Designing a minibinder for a Sphingomonadales peptidylprolyl isomerase

The starting design is an 89-residue helical minibinder set against a peptidylprolyl isomerase from Sphingomonadales.

Target: MRTSFLGIAALALTSTLSAQEAPTGAPSPNAIVETAAKEEWVQIDTDDLIVMTLAPDAKGEPREVVIQLMPAPFSQGWVSNIRTLARAKWYDGISVNRVQDNYVVQWGDPGYDNPESGEMEQKPLPEGLKVMGEEEYFLQSGFRLDEIKVVAGKPIANDSYSEETYFARGFPLASSLDPEKNNGMQHRRSWPVHCYGMVGVGRNYSPDTGSGAELYTVIGHAPRHLDRNIALVGRIISGMEHLSSLPRGTGELGFYTEEEAELRTPILSVRVVSDLAANGTYQERSAVERKYAYEYLSTESETFAKYAEARANRRDPFFIKPAGGADICNIPVPVRTFDYVRYEPLDGPAPEEAETK

Starting binder: MSEKEKEEKIEKIYKKFLKLFKGMTPEEIEEKFKELEKKNEIFKKVAEQFFKNVSGRNLQPRSIKFDFLDFIDKLLEYLSEEEIEEILK

A model of the two together, with the target as the first chain:
């Protein structure tokens, strides 16, 4: 963040971390996150936030799911398609059509490749969608990644699926030597990992890579066998409970059958957050920015490295023996909301007595 | 005054701040704010709250702009447009 206004905020930094008496034993991972300095948090751009509004629950309470989209360079063709679909309002009126226990929740067009649903007509896709190749499920590691530090100072515990795992720009990644170009040139591939709450793109058999019209999220054991086989486009950062609590479908792969049609949760809208405020008054635009003011702990920060190490080796008072490592999907990247500036009355509680110069 | 007229006034003042800070480093902007704060006690009190909240954060430019527009809106609760323009001279 090198803008003049961002530079104001950076230069006015004053750290007031106090020395506190440590509890017996090492601090917990959450206690470590609480020590993170303001500059270690990264605001998520509202262009990278998707808000999905579900029909209200049985009690009439609203349900919103917020998705952080994958940053460059990963999955950008699918990410672009998701924005195109949202801007065309294509997702409006689709539904959750699959809830498979210990696997995924999937939403999309109930008439798309879903014969158990009884829905026969497909919703036409808008023009302008990109078609990606299967090689775009991963990156050649010859591209510079914006990751400079190895998470936790030691390799994250052995991974059954890759040679190395990392975090970069708030997302979990895996990497291995490229088997097709490993002729002494140490070329590597990197790809995002199917952790709980990651969002992927539904597709048919190869060579179809999916458009972004069918999306799912992980609600079970991390299905790592999907890594490099499907595009990952983001993660759910708020409202996961509105998907993970849904009734399971009884179709072969957890799809809702025709008899279960009433269980399909309608999706009322999917919007790019930055679009919600594009044409409003300043107050309306500011209110949107405040509502969706999310930041994540920089995965390149020293506090994240300490947090990840504590996740790998719990030494806080409950734990007797450190595990010696962690699966990367057991190190969730912290996300929080932050408050925009709130002004107090200059004269305290009697505003009619407030004086101005 | 309508919300549209209020927004236009805030945007006008915002552009005057941008002109004042054009080409400055973050350190130069901070020092300039300290000079402006000496001119008016209300400006100082509102500016102190603004900087308390934004200092040290990795904010997107759009968010910084909205924080600054809120700062101007708060100033206008206590100061006229003419008083703010005088501070900025």
């Amino acid at each position: 963040m090198r803008t003049s206004f961002l530079g104001i905020a950076a230069l006015a930094l004053t750290s007031t971390l106090s020395a506190q008496e440590a509890p017996t034993g090492a601090p917990s991972p959450n206690a470590i996150v609480e020590t993170a300095a303001k500059e270690e948090w990264v605001q998520i751009d509202t262009d990278d936030l998707i808000v999905m509004t579900l029909a209200p629950d049985a009690k009439g309470e609203p349900r919103e799911v917020v998705i952080q989209l994958m940053p460059a360079p990963f999955s950008q063709g699918w990410v672009s398609n998701i924005r195109t679909l949202a801007r065309a309002k294509w997702y409006d009126g689709i539904s959750v059509n699959r809830v498979q226990d210990n696997y995924v929740v999937q939403w999309g067009d109930p008439g798309y490749d879903n014969p158990e649903s009884g829905e026969m007509e497909q919703k036409p896709l808008p023009e302008g969608l990109k078609v990606m190749g299967e090689e775009e499920y991963f990156l050649q590691s010859g591209f510079r990644l914006d990751e400079i530090k190895v998470v936790a100072g030691k390799p994250i515990a052995n991974d059954s699926y890759s040679e190395e795992t990392y975090f970069a720009r708030g997302f979990p990644l895996a990497s291995s030597l490229d088997p097709e170009k490993n002729n002494g040139m140490q070329h590597r591939r990197s790809w995002p990992v199917h952790c709980y709450g990651m969002v992927g793109v539904g597709r048919n058999y190869s060579p179809d890579t999916g458009s972004g019209a069918e999306l799912y999220t992980v609600i079970g054991h991390a299905p790592r066998h999907l890594d490099r086989n499907i595009a990952l486009v983001g993660r759910i950062i708020s409202g996961m409970e509105h998907l993970s609590s849904l009734p399971r479908g009884t179709g072969e792969l957890g799809f809702y059958t025709e008899e279960e049609a009433e269980l399909r949760t309608p999706i009322l809208s999917v919007r790019v957050v930055s679009d919600l405020a594009a044409n409003g008054t300043y107050q309306e635009r500011s209110a949107v920015e405040r509502k969706y003011a999310y930041e994540y702990l920089s995965t390149e920060s020293e506090t994240f490295a300490k947090y990840a190490e504590a996740r790998a080796n719990r030494r806080d008072p409950f734990f007797i023996k450190p595990a010696g490592g962690a699966d990367i999907c057991n190190i969730p990247v912290p996300v929080r909301t932050f408050d925009y500036v709130r002004y107090e009355p200059l004269d305290g509680p009697a505003p009619e007595e407030a004086e101005t110069k | 005054m309508s919300e549209k007229e209020k927004e236009e006034k805030i945007e006008k003042i915002y552009k005057k701040f941008l002109k004042l800070f054009k080409g400055m480093t973050p350190e130069e902007i901070e020092e300039k704010f300290k000079e402006l704060e000496k001119k008016n006690e209300i400006f100082k009190k509102v500016a102190e709250q603004f900087f308390k909240n934004v200092s040290g954060r990795n904010l997107q430019p759009r968010s910084i702009k909205f924080d600054f527009l809120d700062f101007i809106d708060k100033l206008l609760e206590y100061l006229s447009e003419e008083e703010i323009e005088e501070i900025l001279k």

Binder helices 1 and 4 meet the target helix carrying Y282 and E289. Helix 3 lies against target V341, Y343 and L346, and the loop after it hydrogen bonds along target E39 to Q43. All structures and binding outcomes here are computed estimates, and none has been measured. Every mutation is in the binder, and each mutant is compared with the running best, initially this design.

1. What does M24S/K45V/S55K do? It is predicted to weaken binding greatly. Beforehand, K45 rests on target L346, S55 grazes target K38, and M24 has no lasting contact. The mutant cannot be placed reliably on the target, so the cause is unclear.

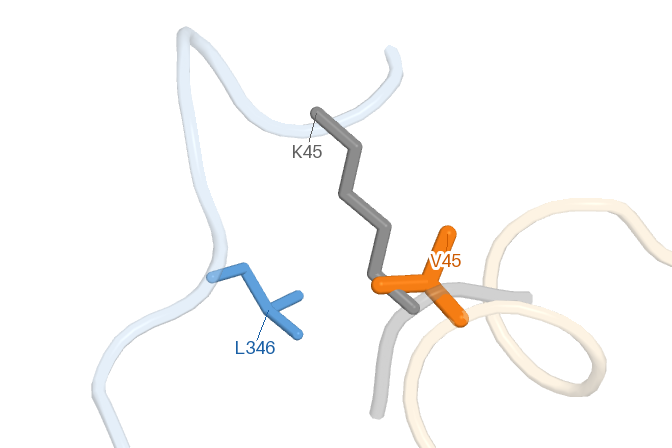
K45V beside target L346, with the old side chain gray, the new one orange and target residues blue. Only one of the repeated predictions is pictured each time, with dashes for its possible hydrogen bonds; the text follows the consensus of the predictions, so the two can differ.

2. How does E3S/N40Y/G56K fare? Predicted binding weakens sharply, and the model finds no convincing placement. E3 and N40 have little or no target contact, but G56 makes a backbone hydrogen bond with target E39. Lysine may suit this loop less well than flexible glycine, though that is only an inference.

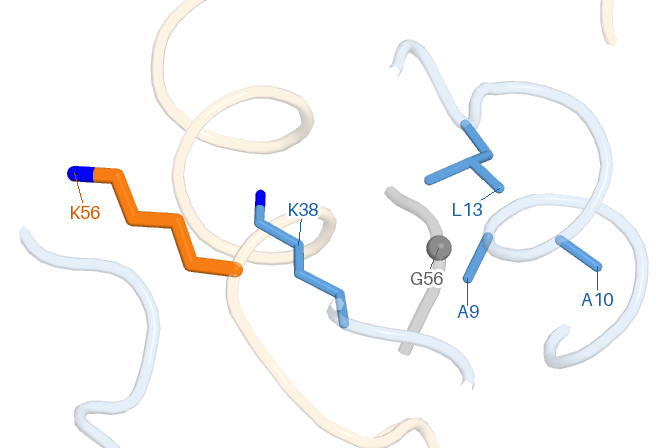
G56K, laid onto the earlier design's pose, with target A9, A10, L13 and K38.

3. What comes of S55K/S63T/F66L? It is predicted to strengthen binding greatly and becomes the running best. K55 gains a backbone hydrogen bond to target K38. T63 keeps serine's bonds to target Q43 and E289, loses the one to Y340, and packs against Q43 and Y340, plausibly thanks to its extra methyl group. L66 covers target R285, S286 and E289 as phenylalanine does. No single mutation can be credited, but K55 alone seems unlikely to explain mutant 1.

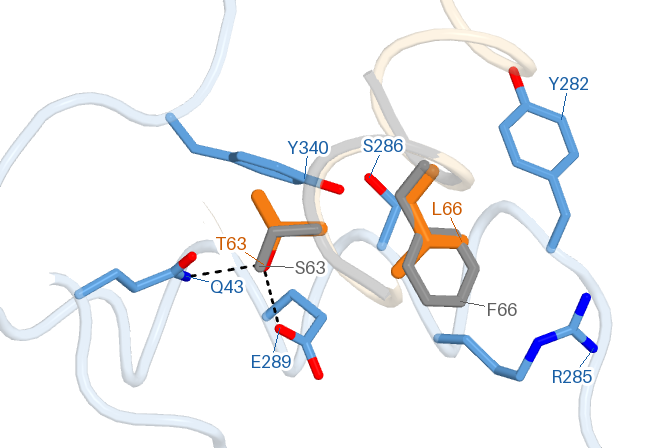
F66L and S63T with target Q43, R285, S286, E289 and Y340.

4. What about V46I/D67M/D70E? Modelled binding strengthens, and all three carry forward. I46 keeps valine's contacts with target Y343 and L346. M67 gives up a backbone bond to target Y343 but packs on V341 as well as Y340, a greasy patch that may suit methionine better than aspartate. The longer E70 trades packing on target Y343 for a hydrogen bond to S286 and a salt bridge with R290.

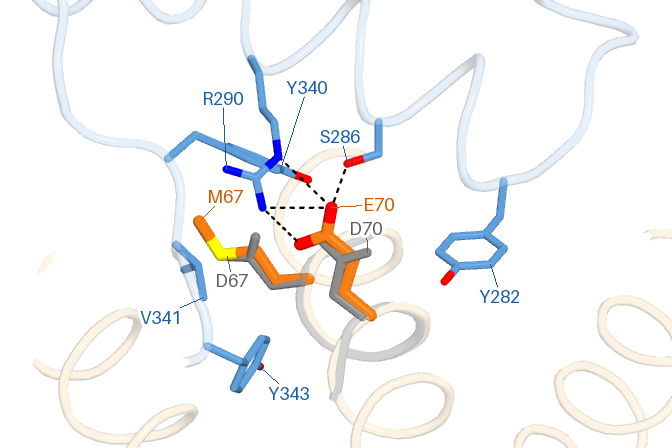
D70E and D67M with target S286, R290, Y340, V341 and Y343.

5. Does E37A/N53S/R62K make a difference? Predicted binding is essentially unchanged, so the running best stays. Position 37 is off the interface, and S53 touches target V341 as asparagine does. K62 keeps arginine's links to target D45 and T46 and adds a salt bridge with D47, but no longer packs on E289.

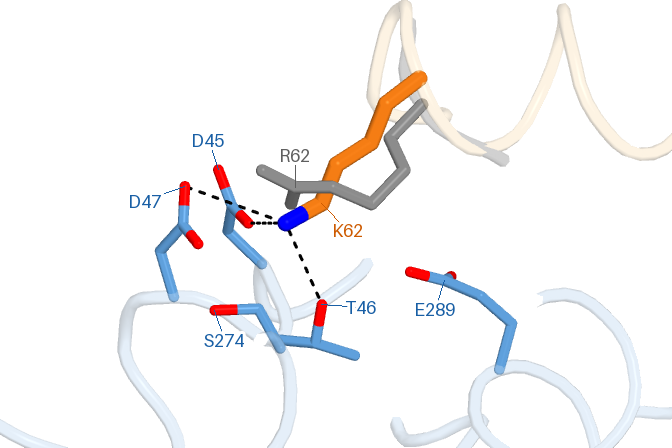
R62K with target D45, T46, D47 and E289.

6. What happens with L66K/L79F/E83D? The mutant is expected to weaken binding substantially. L66 packs against target R285 and E289. Lysine hydrogen bonds to the backbone of target A277 but brings its positive charge close to R285. That repulsion is a plausible cause, since positions 79 and 83 make no steady contact.

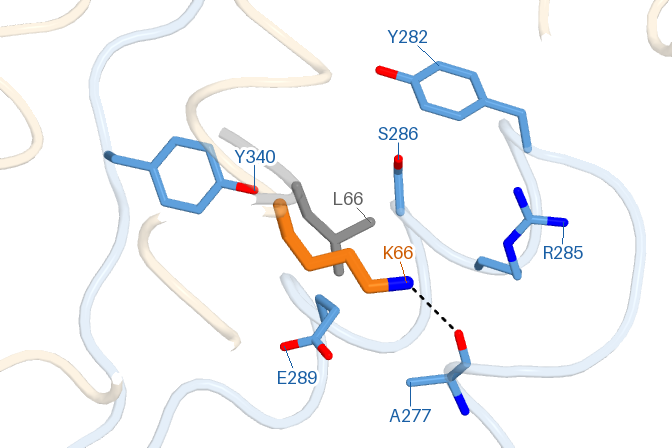
L66K with target A277, R285 and E289.

7. Where does M67L/E70D/E83T lead? It leads to much weaker predicted binding, which the local contacts do not explain. L67 still packs on target Y340 and V341, D70 keeps the bonds to target S286 and R290 while adding others to Y282, and position 83 stays clear. Elsewhere, binder N53, G56 and L59 lose contacts, hinting at a shifted fit.

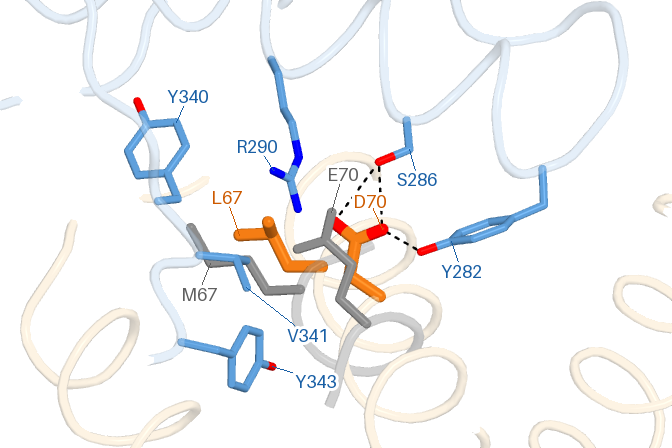
E70D and M67L with target Y282, S286, R290, Y340 and V341.

8. How does I10L/L59A/R62W compare? It is predicted to weaken binding. L10 still meets target Y282, but the small A59 loses leucine's packing on target F338 and only brushes Q43. W62 forfeits arginine's salt bridge with target D45 and hydrogen bond to T46. An uncharged ring seems a poor match for this acidic patch.

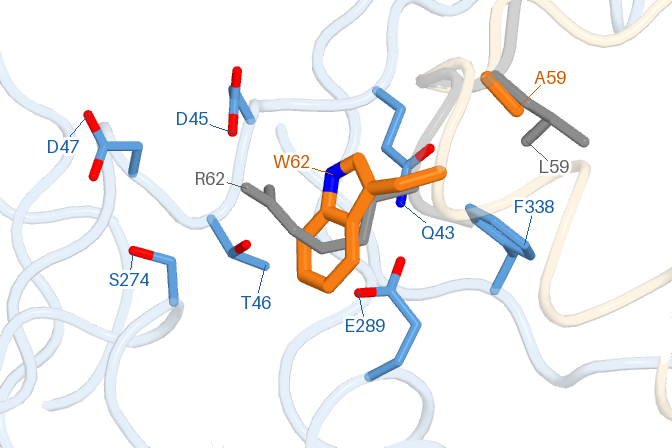
R62W and L59A with target Q43, D45, T46, E289 and F338.

9. What is the effect of Q49P/G56N/Y78I? Computed binding weakens. P49 loses glutamine's hydrogen bond to the backbone of target E344, and proline may also disturb helix 3. I78 still touches target L346 but lacks tyrosine's bond to its backbone and the contact with P351. N56 keeps the backbone bond to target E39, so glycine is not essential for that contact.

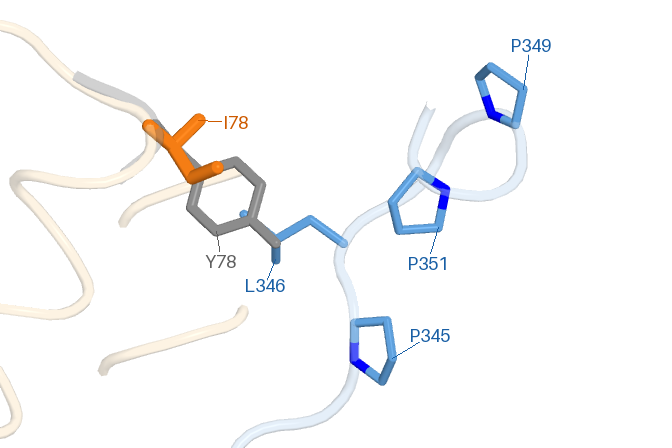
Y78I with target P345, L346, P349 and P351.

10. And L59F/L69A/E70Q? This mutant is predicted to weaken binding. F59 retains contact with target Q43 and F338, and A69 with target Y282, though alanine offers less surface. The neutral Q70 packs on target V341 and loses glutamate's bonds to S286 and R290, suggesting that the negative charge matters.

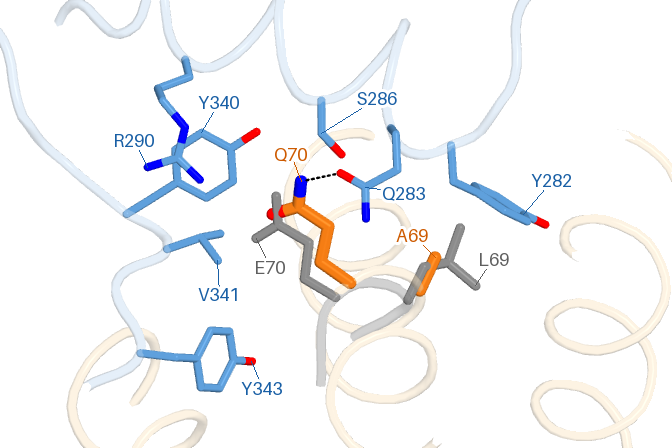
E70Q and L69A with target Y282, S286, R290 and V341.

11. What does N53S/R62K/F71G bring? It is predicted to strengthen binding and becomes the running best. S53 stays on target V341, while K62 forms salt bridges with target D45, D47 and E289, where arginine bridges only D45. Position 71 merely skims target Y343 either way, but binder L66 and E70 gain packing on the target helix. Since mutant 5 shares N53S/R62K without a gain, F71G may help indirectly, or E37A may mask a benefit there.

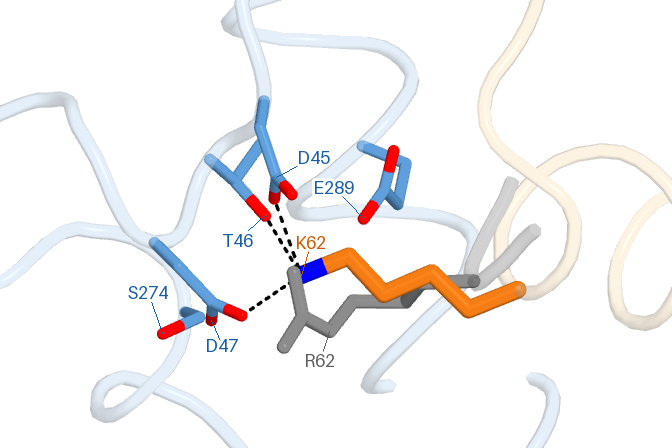
R62K with target D45, T46, D47 and E289.

12. What follows from I42V/R57M/Y78Q? Binding is expected to weaken. The shorter V42 nearly loses touch with target L346. M57 packs on target K38 and F338 as arginine does but cannot form its salt bridge with E295. Q78, like I78 earlier, loses the bond to the backbone of target L346. Any of these losses could contribute.

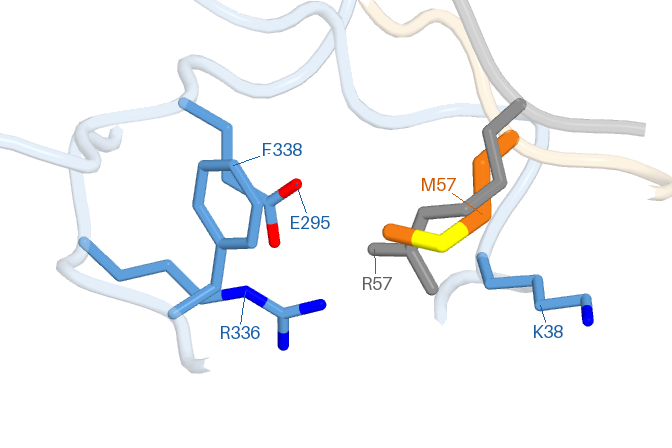
R57M with target K38, E295 and F338.

13. How does E3V/M67L/L69V turn out? The model predicts weaker binding. Position 3 remains marginal, and L67 keeps target Y340 but loses V341. V69 still meets target Y282, yet binder L66 and D73 lose their contacts with that ring. Valine, shorter than leucine and less comfortable in a helix, may loosen this cluster.

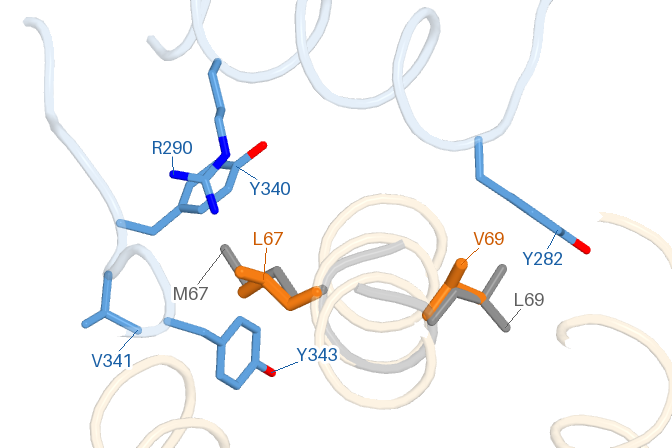
M67L and L69V with target Y282, Y340, V341 and Y343.

14. What does I42Y/T63N/M67W change? It is predicted to weaken binding severely. Y42 stays on target L346. N63 gains a backbone bond to target Y340 but loses threonine's bonds to Q43 and E289. W67 packs on target Y343 instead of Y340 and V341, perhaps because it is too bulky for methionine's place.

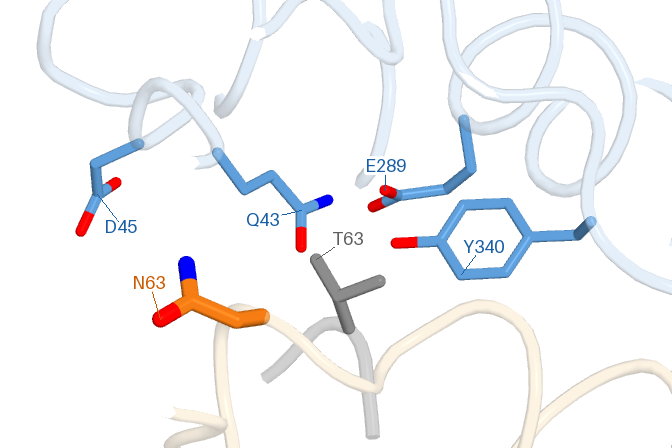
T63N with target Q43, D45, E289 and Y340.

15. What results from L59Y/L69S/E70R? Predicted binding weakens. Y59 keeps leucine's contacts with target Q43 and F338. S69 still touches target Y282, but binder D73 loses its hold there. R70 packs against the target helix without glutamate's bonds to S286 and R290, again suggesting that this site favors an acid.

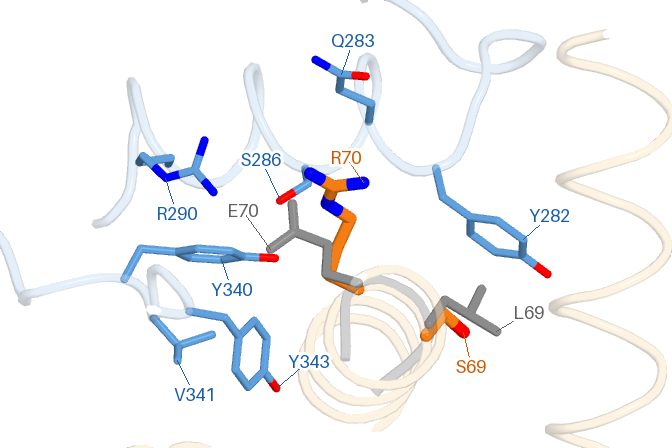
E70R and L69S with target Y282, Q283, S286 and R290.

The best design overall is mutant 11, which carries V46I/N53S/S55K/R62K/S63T/F66L/D67M/D70E/F71G. It has a confidently modelled interface and is predicted to bind far more strongly than the start.

Final binder: MSEKEKEEKIEKIYKKFLKLFKGMTPEEIEEKFKELEKKNEIFKKIAEQFFKSVKGRNLQPKTIKLMFLEGIDKLLEYLSEEEIEEILK

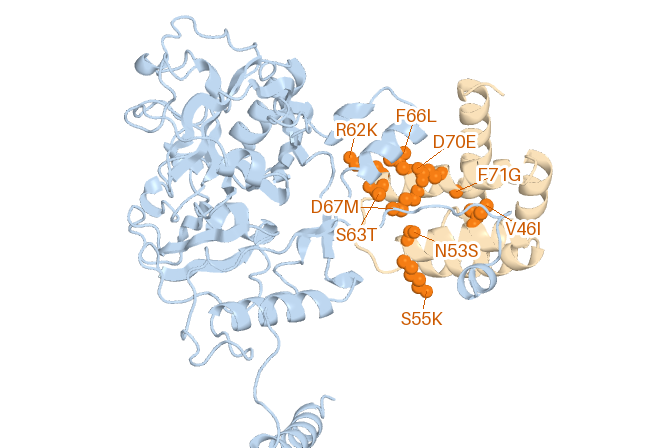
The final complex, with the target pale blue, the binder pale orange and side chains that differ from the start shown as orange spheres.

What does this target want from a binder? Because mutations come in groups, each preference is an inference. Along helix 4, the predictions favor a positive residue at 62 facing target D45, D47 and E289, a small hydroxyl side chain at 63 for target Q43 and E289, and glutamate at 70 for target S286 and R290. They also favor leucines at 66 and 69 around target Y282, and flexible methionine at 67 over target Y340 and V341.

Elsewhere, the favored design uses isoleucines at 42 and 46 and tyrosine at 78 against target L346, with Q49 bonding to the backbone of target E344. Its loop has R57 pairing with target E295, N58 bonding along the target backbone, and L59 covering target F338. The predictions argue against a positive charge at 66 or 70, tryptophan at 62 or 67, proline at 49, and smaller side chains at 59 or 69.